Nanobody design against a RelE/ParE family toxin

The target is a type II toxin-antitoxin system RelE/ParE family toxin from Flavobacteriaceae.

Target sequence: MSNYRISIEEDAKFDIAEGYDWYSKISEKVSDSFLVQIKKTIEYLEQDPFLFQLIYKNYRQVPVKKFPFVIIYKVETQSVKIYRVFPTKMDPSSKFKILRN

Starting nanobody, numbered sequentially: EVQLVESGGGVVQPGRSLRLSCAASGFAISESDMHWVRQAPGKGLEWIGNIRRRGTTKYNPSLKSLVTISRDDSTNTLYLQMNSLRAEDTAIYYCAKRSIEAFLLSDDNYFDYWGKGTLVTVSS

Predicted starting complex, target first:
């Protein structure tokens, strides 16, 4: 098995849409680049989701290139669940609260 | 619920113009990239063009001089203006959109919402 199935949880879909909307107010080029970089990050997770840091229990994080965001995910049997897409400057205790809930 | 309903198709003579409409519901058309796609009898799908959230348009190079895409945000309606119609423009015309999730998880030619299409027949 060379690829993992990716699912994007509802909270992560909202996080992505919020970031996309924010960057769209700056320019279409920036908002497009945001989505493209998220897509590229997801493609890395499809291939090898274990390359990125464990942060809490079984949650992992991976930075999104060129943008101040991280993707928070878990690896399950043959699948990856994307839980949140947080700004990089988010305080760790806030991320911890959101993930525990 | 997202719904797309095309209209304005019919029989037209070669050389004439026609404007197709796509009525959208369940989302604001201004918040999505919208696309027109067609399928001629016995042929594959052919992308016509799109209109971006901020109003920028892009067209299939082979159709660029013949088509114009616009929208009316107040009526939530997408338009396709076609000029100098030819017999080879006979096709079912669809409007389509791709959600952010579909973009992230699928290849570039996947749309997750389609209308039922409207038939345009160019014939004398």
């Amino acid at each position: 098995m060379s690829n993992y199935r990716i699912s994007i949880e509802e909270d992560a879909k909202f996080d992505i849409a919020e970031g996309y909307d924010w960057y769209s107010k700056i320019s279409e080029k920036v908002s497009d680049s945001f989505l493209v970089q998220i897509k590229k990050t997801i493609e890395y997770l499809e291939q090898d989701p274990f390359l990125f840091q464990l942060i809490y229990k079984n949650y992992r994080q991976v930075p999104v290139k060129k943008f101040p965001f991280v993707i928070i995910y878990k690896v399950e049997t043959q699948s990856v669940k994307i839980y949140r897409v947080f700004p990089t400057k988010m305080d760790p205790s806030s991320k911890f609260k959101i993930l525990r809930n | 619920e997202v719904q797309l309903v095309e209209s304005g198709g019919g029989v037209v003579q070669p050389g004439r113009s026609l404007r197709l409409s796509c009525a959208a519901s369940g989302f604001a058309i201004s918040e999505s990239d919208m696309h027109w796609v067609r399928q001629a009898p016995g042929k594959g799908l052919e992308w016509i063009g799109n209109i971006r959230r901020r109003g920028t348009t892009k067209y299939n190079p082979s159709l660029k001089s013949l088509v114009t895409i616009s929208r009316d945000d107040s009526t939530n309606t997408l338009y396709l203006q076609m000029n100098s119609l030819r017999a080879e423009d006979t096709a079912i015309y669809y409007c389509a959109k791709r959600s952010i999730e579909a973009f992230l998880l699928s290849d570039d030619n996947y749309f997750d919402y389609w209308g039922k299409g409207t038939l345009v027949t160019v014939s004398s």

All structures and binding effects described here are computed, not measured.

Step 1. What does F103G do in CDR3, where Phe103 rests on target Leu35 and Lys39 and hydrogen-bonds to that lysine through its backbone? Result: Predicted binding is much weaker, and the starting design remains the baseline. No reliable pose emerges, perhaps because glycine makes the loop too flexible.

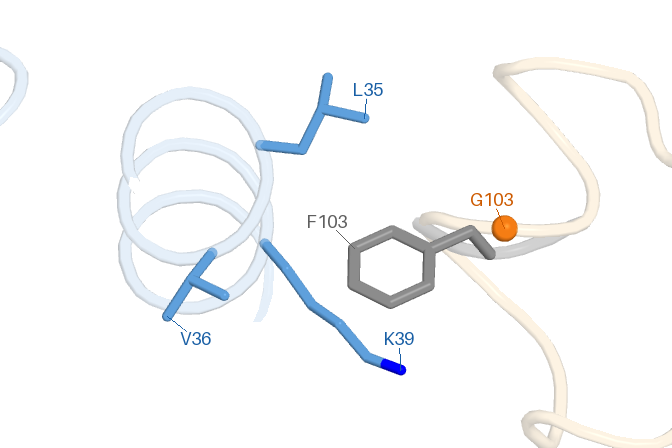
F103G beside target Leu35, Val36 and Lys39, with the old side chain gray, the new orange and target residues blue. Each close-up shows one of several predicted models, with close polar atoms joined by dashes; a bond that most other predictions lack is treated as absent in the text.

Step 2. What about R54E with L104F? Arg54 in CDR2 hydrogen-bonds to target Ser24 and Glu28, while Leu104 nestles among target Ile8, Ile16, Ile38, Lys39 and Ile42. Result: Predicted affinity decreases sharply, with no convincing pose. Glutamate may repel Glu28, or phenylalanine may crowd the pocket.

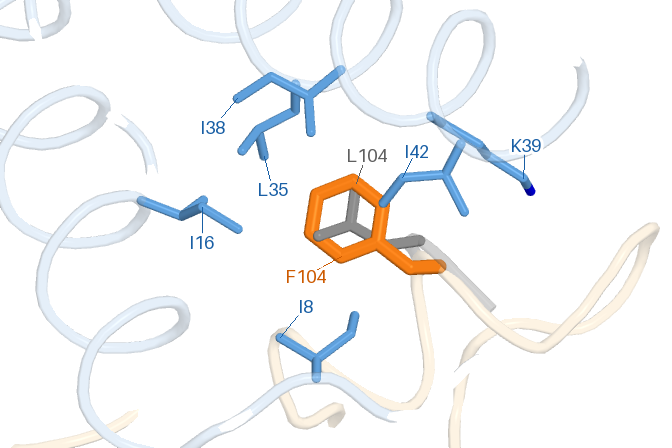
L104F among target Ile8, Ile16, Leu35, Ile38, Lys39 and Ile42.

Step 3. How does R54S fare with I100L? Arg54 bonds to target Ser24 and Glu28, and Ile100 in CDR3 lies against target Ala17 and Tyr20. Result: Predicted binding is improved, making this the baseline. Ser54 hydrogen-bonds to Glu28 as binder Thr56 stops doing so, and Leu100 touches target Ile16, Ala17 and Leu35. Leucine may fit this nonpolar patch better, though either substitution could be responsible.

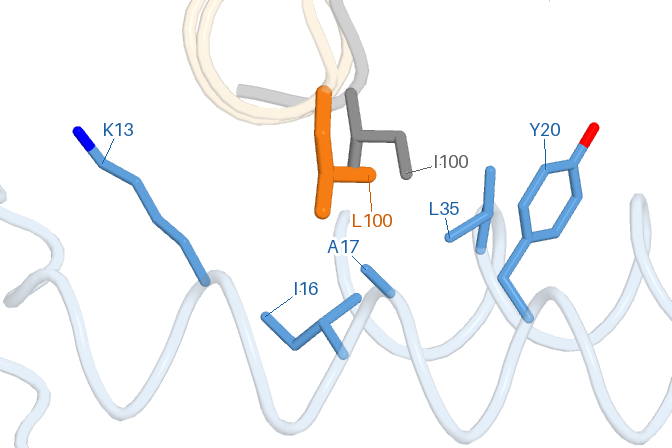
I100L near target Lys13, Ile16, Ala17, Tyr20 and Leu35.

Step 4. What follows from F103I, with Phe103 now touching target Leu35 and bonding through its backbone to target Lys39? Result: Predicted affinity increases, and F103I joins the baseline. Ile103 keeps the bond but loses the Leu35 contact, while target Ile42 passes from binder Leu104 to Leu105. A branched side chain may steady the loop as glycine cannot, without a ring's bulk.

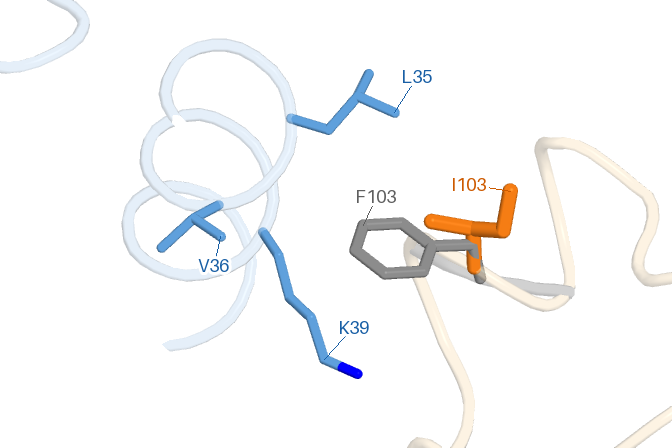
F103I beside target Leu35, Val36 and Lys39.

Step 5. Does S106Q matter, given that Ser106 hydrogen-bonds to target Lys39 through its backbone? Result: Predicted binding is essentially unchanged, so serine stays. Gln106 keeps the bond, presumably because it needs no particular side chain. Binder Asp108 loses its salt bridge to Lys39 at no apparent net cost.

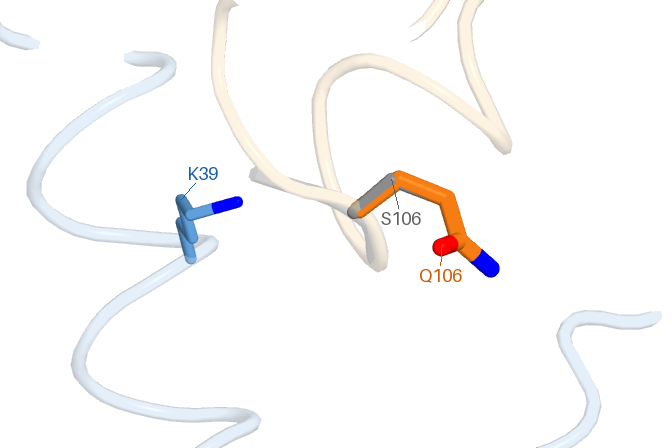
S106Q next to target Lys39.

Step 6. What happens with T56Q and L105W? Thr56 only grazes target Glu28, whereas Leu105 sits against target Ile6, Ile8 and Ile42. Result: Predicted binding is greatly reduced, and both are dropped. The model finds no dependable pose. Tryptophan may be too large here, but its effect is not isolated.

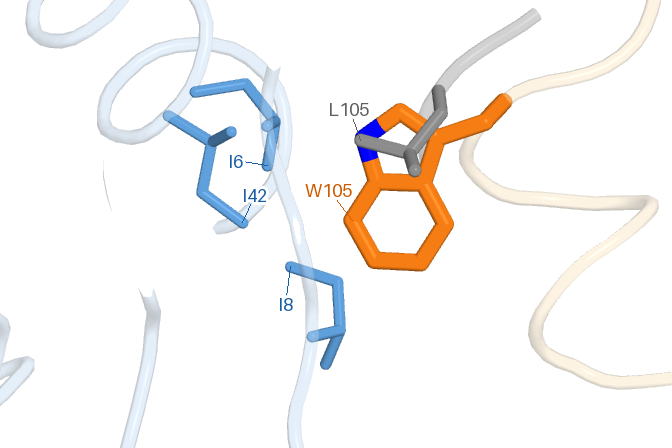
L105W beside target Ile6, Ile8 and Ile42.

Step 7. How do T56S, L100I and E101W behave together? Thr56 skims target Glu28, Leu100 touches target Lys13, Ile16, Ala17 and Leu35, and Glu101 forms a salt bridge with Lys13. Result: Predicted binding is far weaker, and the baseline holds. Losing the charge pair is a plausible cause, though there is no trustworthy pose to inspect.

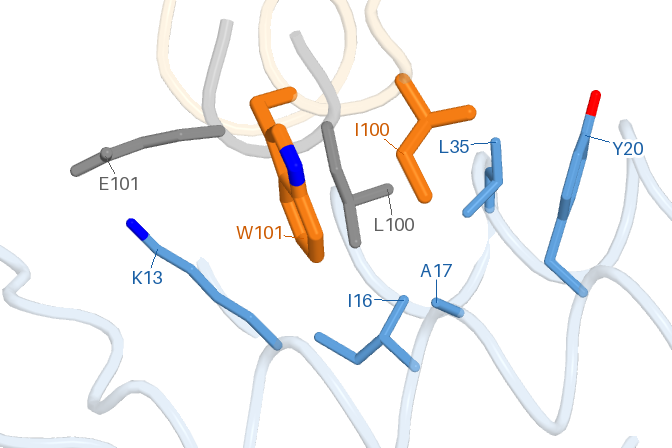
L100I and E101W near target Lys13, Ile16, Ala17, Tyr20 and Leu35.

Step 8. What if A28T accompanies S106Q? Ala28 in CDR1 has no lasting target contact, and Ser106 has its backbone bond to target Lys39. Result: Predicted affinity decreases, so neither is kept. The bond survives, but binder Leu100 leaves target Lys13 and binder Asp108 loses its bridge. The bridge also breaks in step 5, so it is unlikely to be the whole explanation.

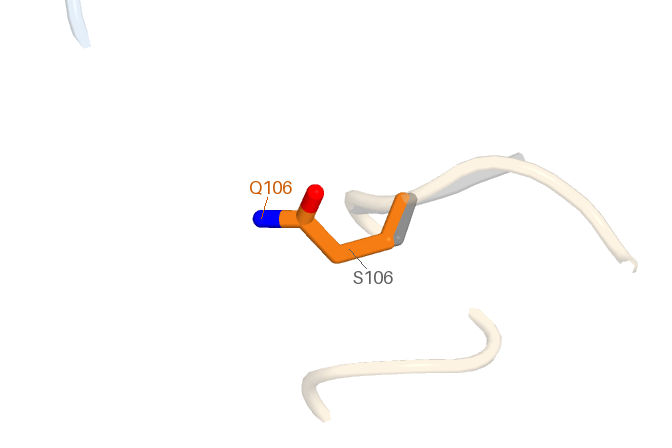
S106Q on the binder.

Step 9. What comes of R52N, L104Y and L105Y? Arg52 in CDR2 forms salt bridges with target Glu28 and Asp32, and both leucines occupy the target's isoleucine-rich patch. Result: Predicted binding is much reduced, leaving the baseline in place. No clear pose appears. Asparagine cannot supply the positive charge, and two tyrosines may be too bulky and polar.

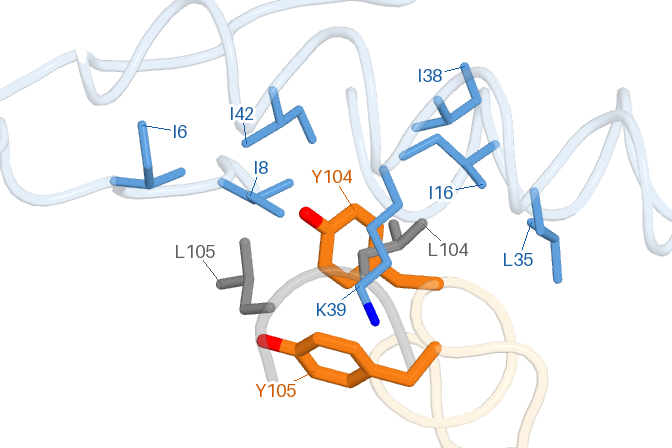
L104Y and L105Y among target Ile6, Ile8, Ile16, Leu35, Ile38, Lys39 and Ile42.

Step 10. Where do L100I, I103F and D107G lead? Leu100 touches target Lys13, Ile16, Ala17 and Leu35, while target Lys39 bonds to the Ile103 backbone and brushes binder Asp107. Result: Predicted binding is weaker, and all three are discarded. Ile100 meets target Ala17, Tyr20 and Leu35, Phe103 rests on target Leu35, Val36 and Lys39, and Gly107 makes no stable contact. Losing the Lys13 and Ile16 contacts, or loosening the loop, may outweigh the added packing.

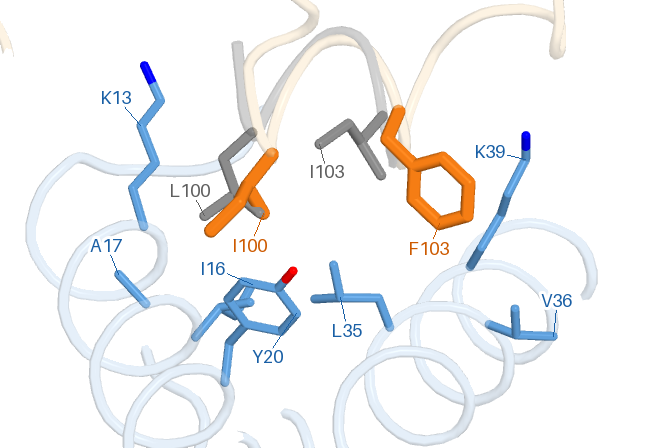
L100I and I103F near target Lys13, Ile16, Ala17, Tyr20, Leu35, Val36 and Lys39.

Step 11. What is the effect of N109D, at a CDR3 position with no persistent target contact? Result: Predicted affinity decreases steeply, so Asn109 stays. Asp109 also stays off the target, and binder Asp108 loses its bridge to target Lys39. The contacts do not explain so large an effect, though a third consecutive aspartate might distort the loop.

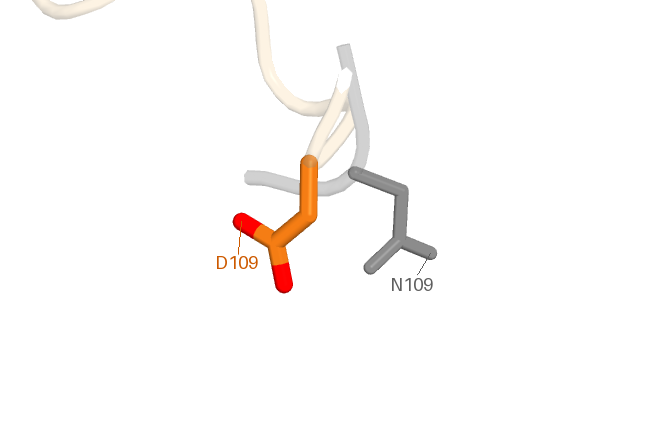
N109D on the binder.

Step 12. What does A28T do alone, with Ala28 lacking a regular target partner? Result: Predicted binding is about the same, and the baseline stands. Thr28 finds no partner either. Both substitutions from step 8 thus look neutral separately, and why they cost something together is unclear.

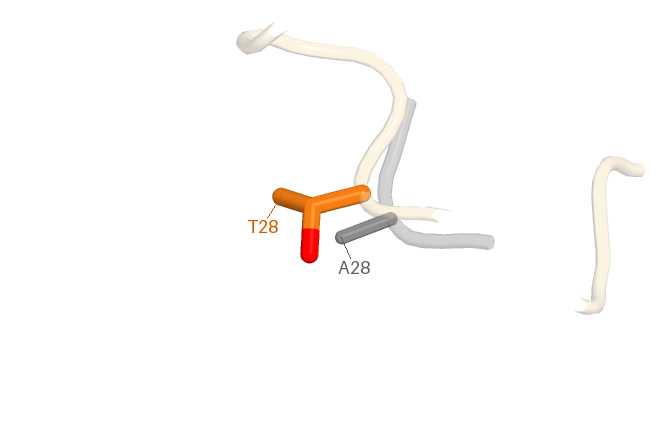
A28T on the binder.

Step 13. How about S54G with L104R? Ser54 hydrogen-bonds to target Glu28, and Leu104 lies among target Ile8, Ile16, Ile38 and Lys39. Result: Predicted binding is far weaker, and neither is adopted. The pose is uncertain. Arginine probably suits a greasy pocket beside a lysine poorly, and glycine also removes the serine hydroxyl.

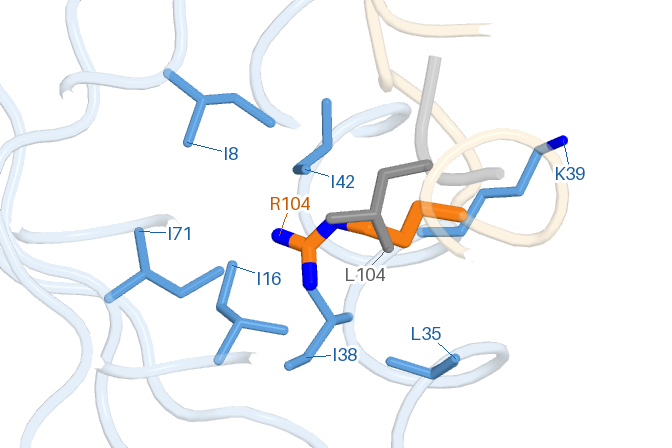
L104R, overlaid on the baseline pose, with target Ile8, Ile16, Leu35, Ile38, Lys39, Ile42 and Ile71.

Step 14. What do E101D and D108W bring? Glu101 leans on target Lys13 and pairs with its charge, while Asp108 bridges to target Lys39. Result: Predicted binding is strongly reduced, so both are set aside. Asp101 keeps its bridge without the packing, and Trp108 lies on target Val36 and Lys39. Either the shorter acid or the bulky ring could strain the loop.

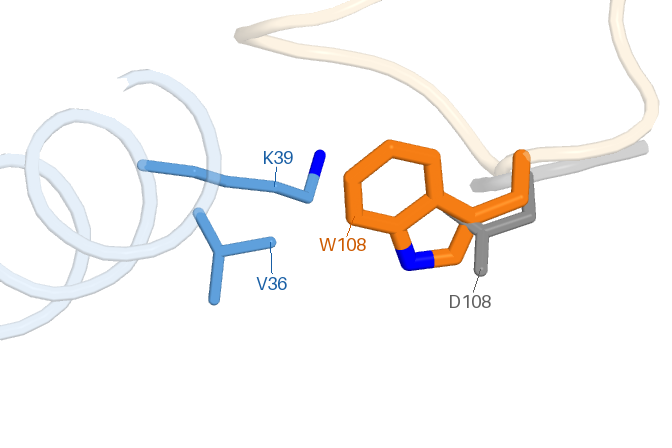
D108W beside target Val36 and Lys39.

Step 15. What happens when I29F and E31K accompany S106Q? Ile29 and Glu31 in CDR1 make no sustained target contact, and the Ser106 backbone bonds to target Lys39. Result: Predicted binding is stronger, and all three enter the baseline. Phe29 stays off the target, Lys31 grazes target Asp21, and Gln106 keeps the bond while binder Asp108 loses its bridge. Reversing a negative charge near Asp21 may help, but the contacts do not settle the cause.

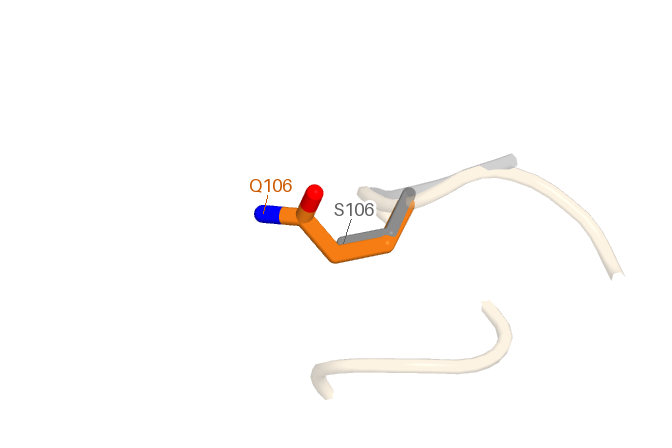
S106Q on the binder.

Step 16. How do R52Q and R53S fare? Arg52 bridges to target Glu28 and Asp32, while Arg53 bridges to target Asp21 and lies along target Tyr20 and Ser24. Result: Predicted affinity decreases greatly, and both arginines stay. No reliable pose remains, probably because neutral side chains cannot replace these charge pairs.

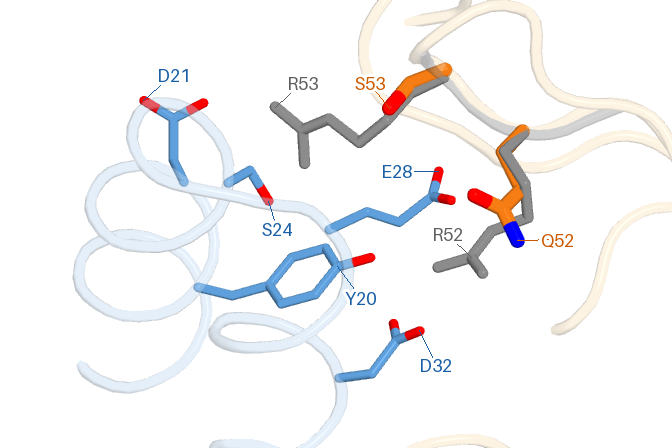
R52Q and R53S, overlaid on the baseline pose, with target Tyr20, Asp21, Ser24, Glu28 and Asp32.

The best design comes from step 15 and carries I29F, E31K, R54S, I100L, F103I and S106Q. Its modelled interface is confident, and predicted binding is much stronger than at the start.

Final sequence: EVQLVESGGGVVQPGRSLRLSCAASGFAFSKSDMHWVRQAPGKGLEWIGNIRRSGTTKYNPSLKSLVTISRDDSTNTLYLQMNSLRAEDTAIYYCAKRSLEAILLQDDNYFDYWGKGTLVTVSS

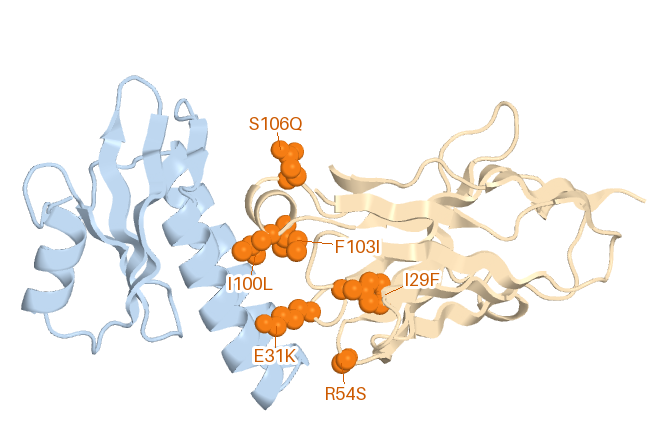
The final complex, with the target pale blue, the binder pale orange and side chains that differ from the start as orange spheres.

The predictions favor medium-sized aliphatic side chains in CDR3: Leu104 and Leu105 on the target's isoleucine cluster, Leu100 against target Ile16, Ala17 and Leu35, and isoleucine at binder position 103. Around this core, Glu101 pairs with target Lys13, and the binder backbone at 103 and 106 holds target Lys39. In CDR2 they favor Arg52 and Arg53 facing target Asp21, Glu28 and Asp32, with Ser54 adding a hydrogen bond.

The clearest binder residues to avoid are glycine at 103 and aspartate at 109, each tested alone. Rings at 104, 105 or 108, arginine at 104, and loss of charge at 52, 53 or 101 also accompany much weaker predicted binding, though that evidence comes only from combined substitutions.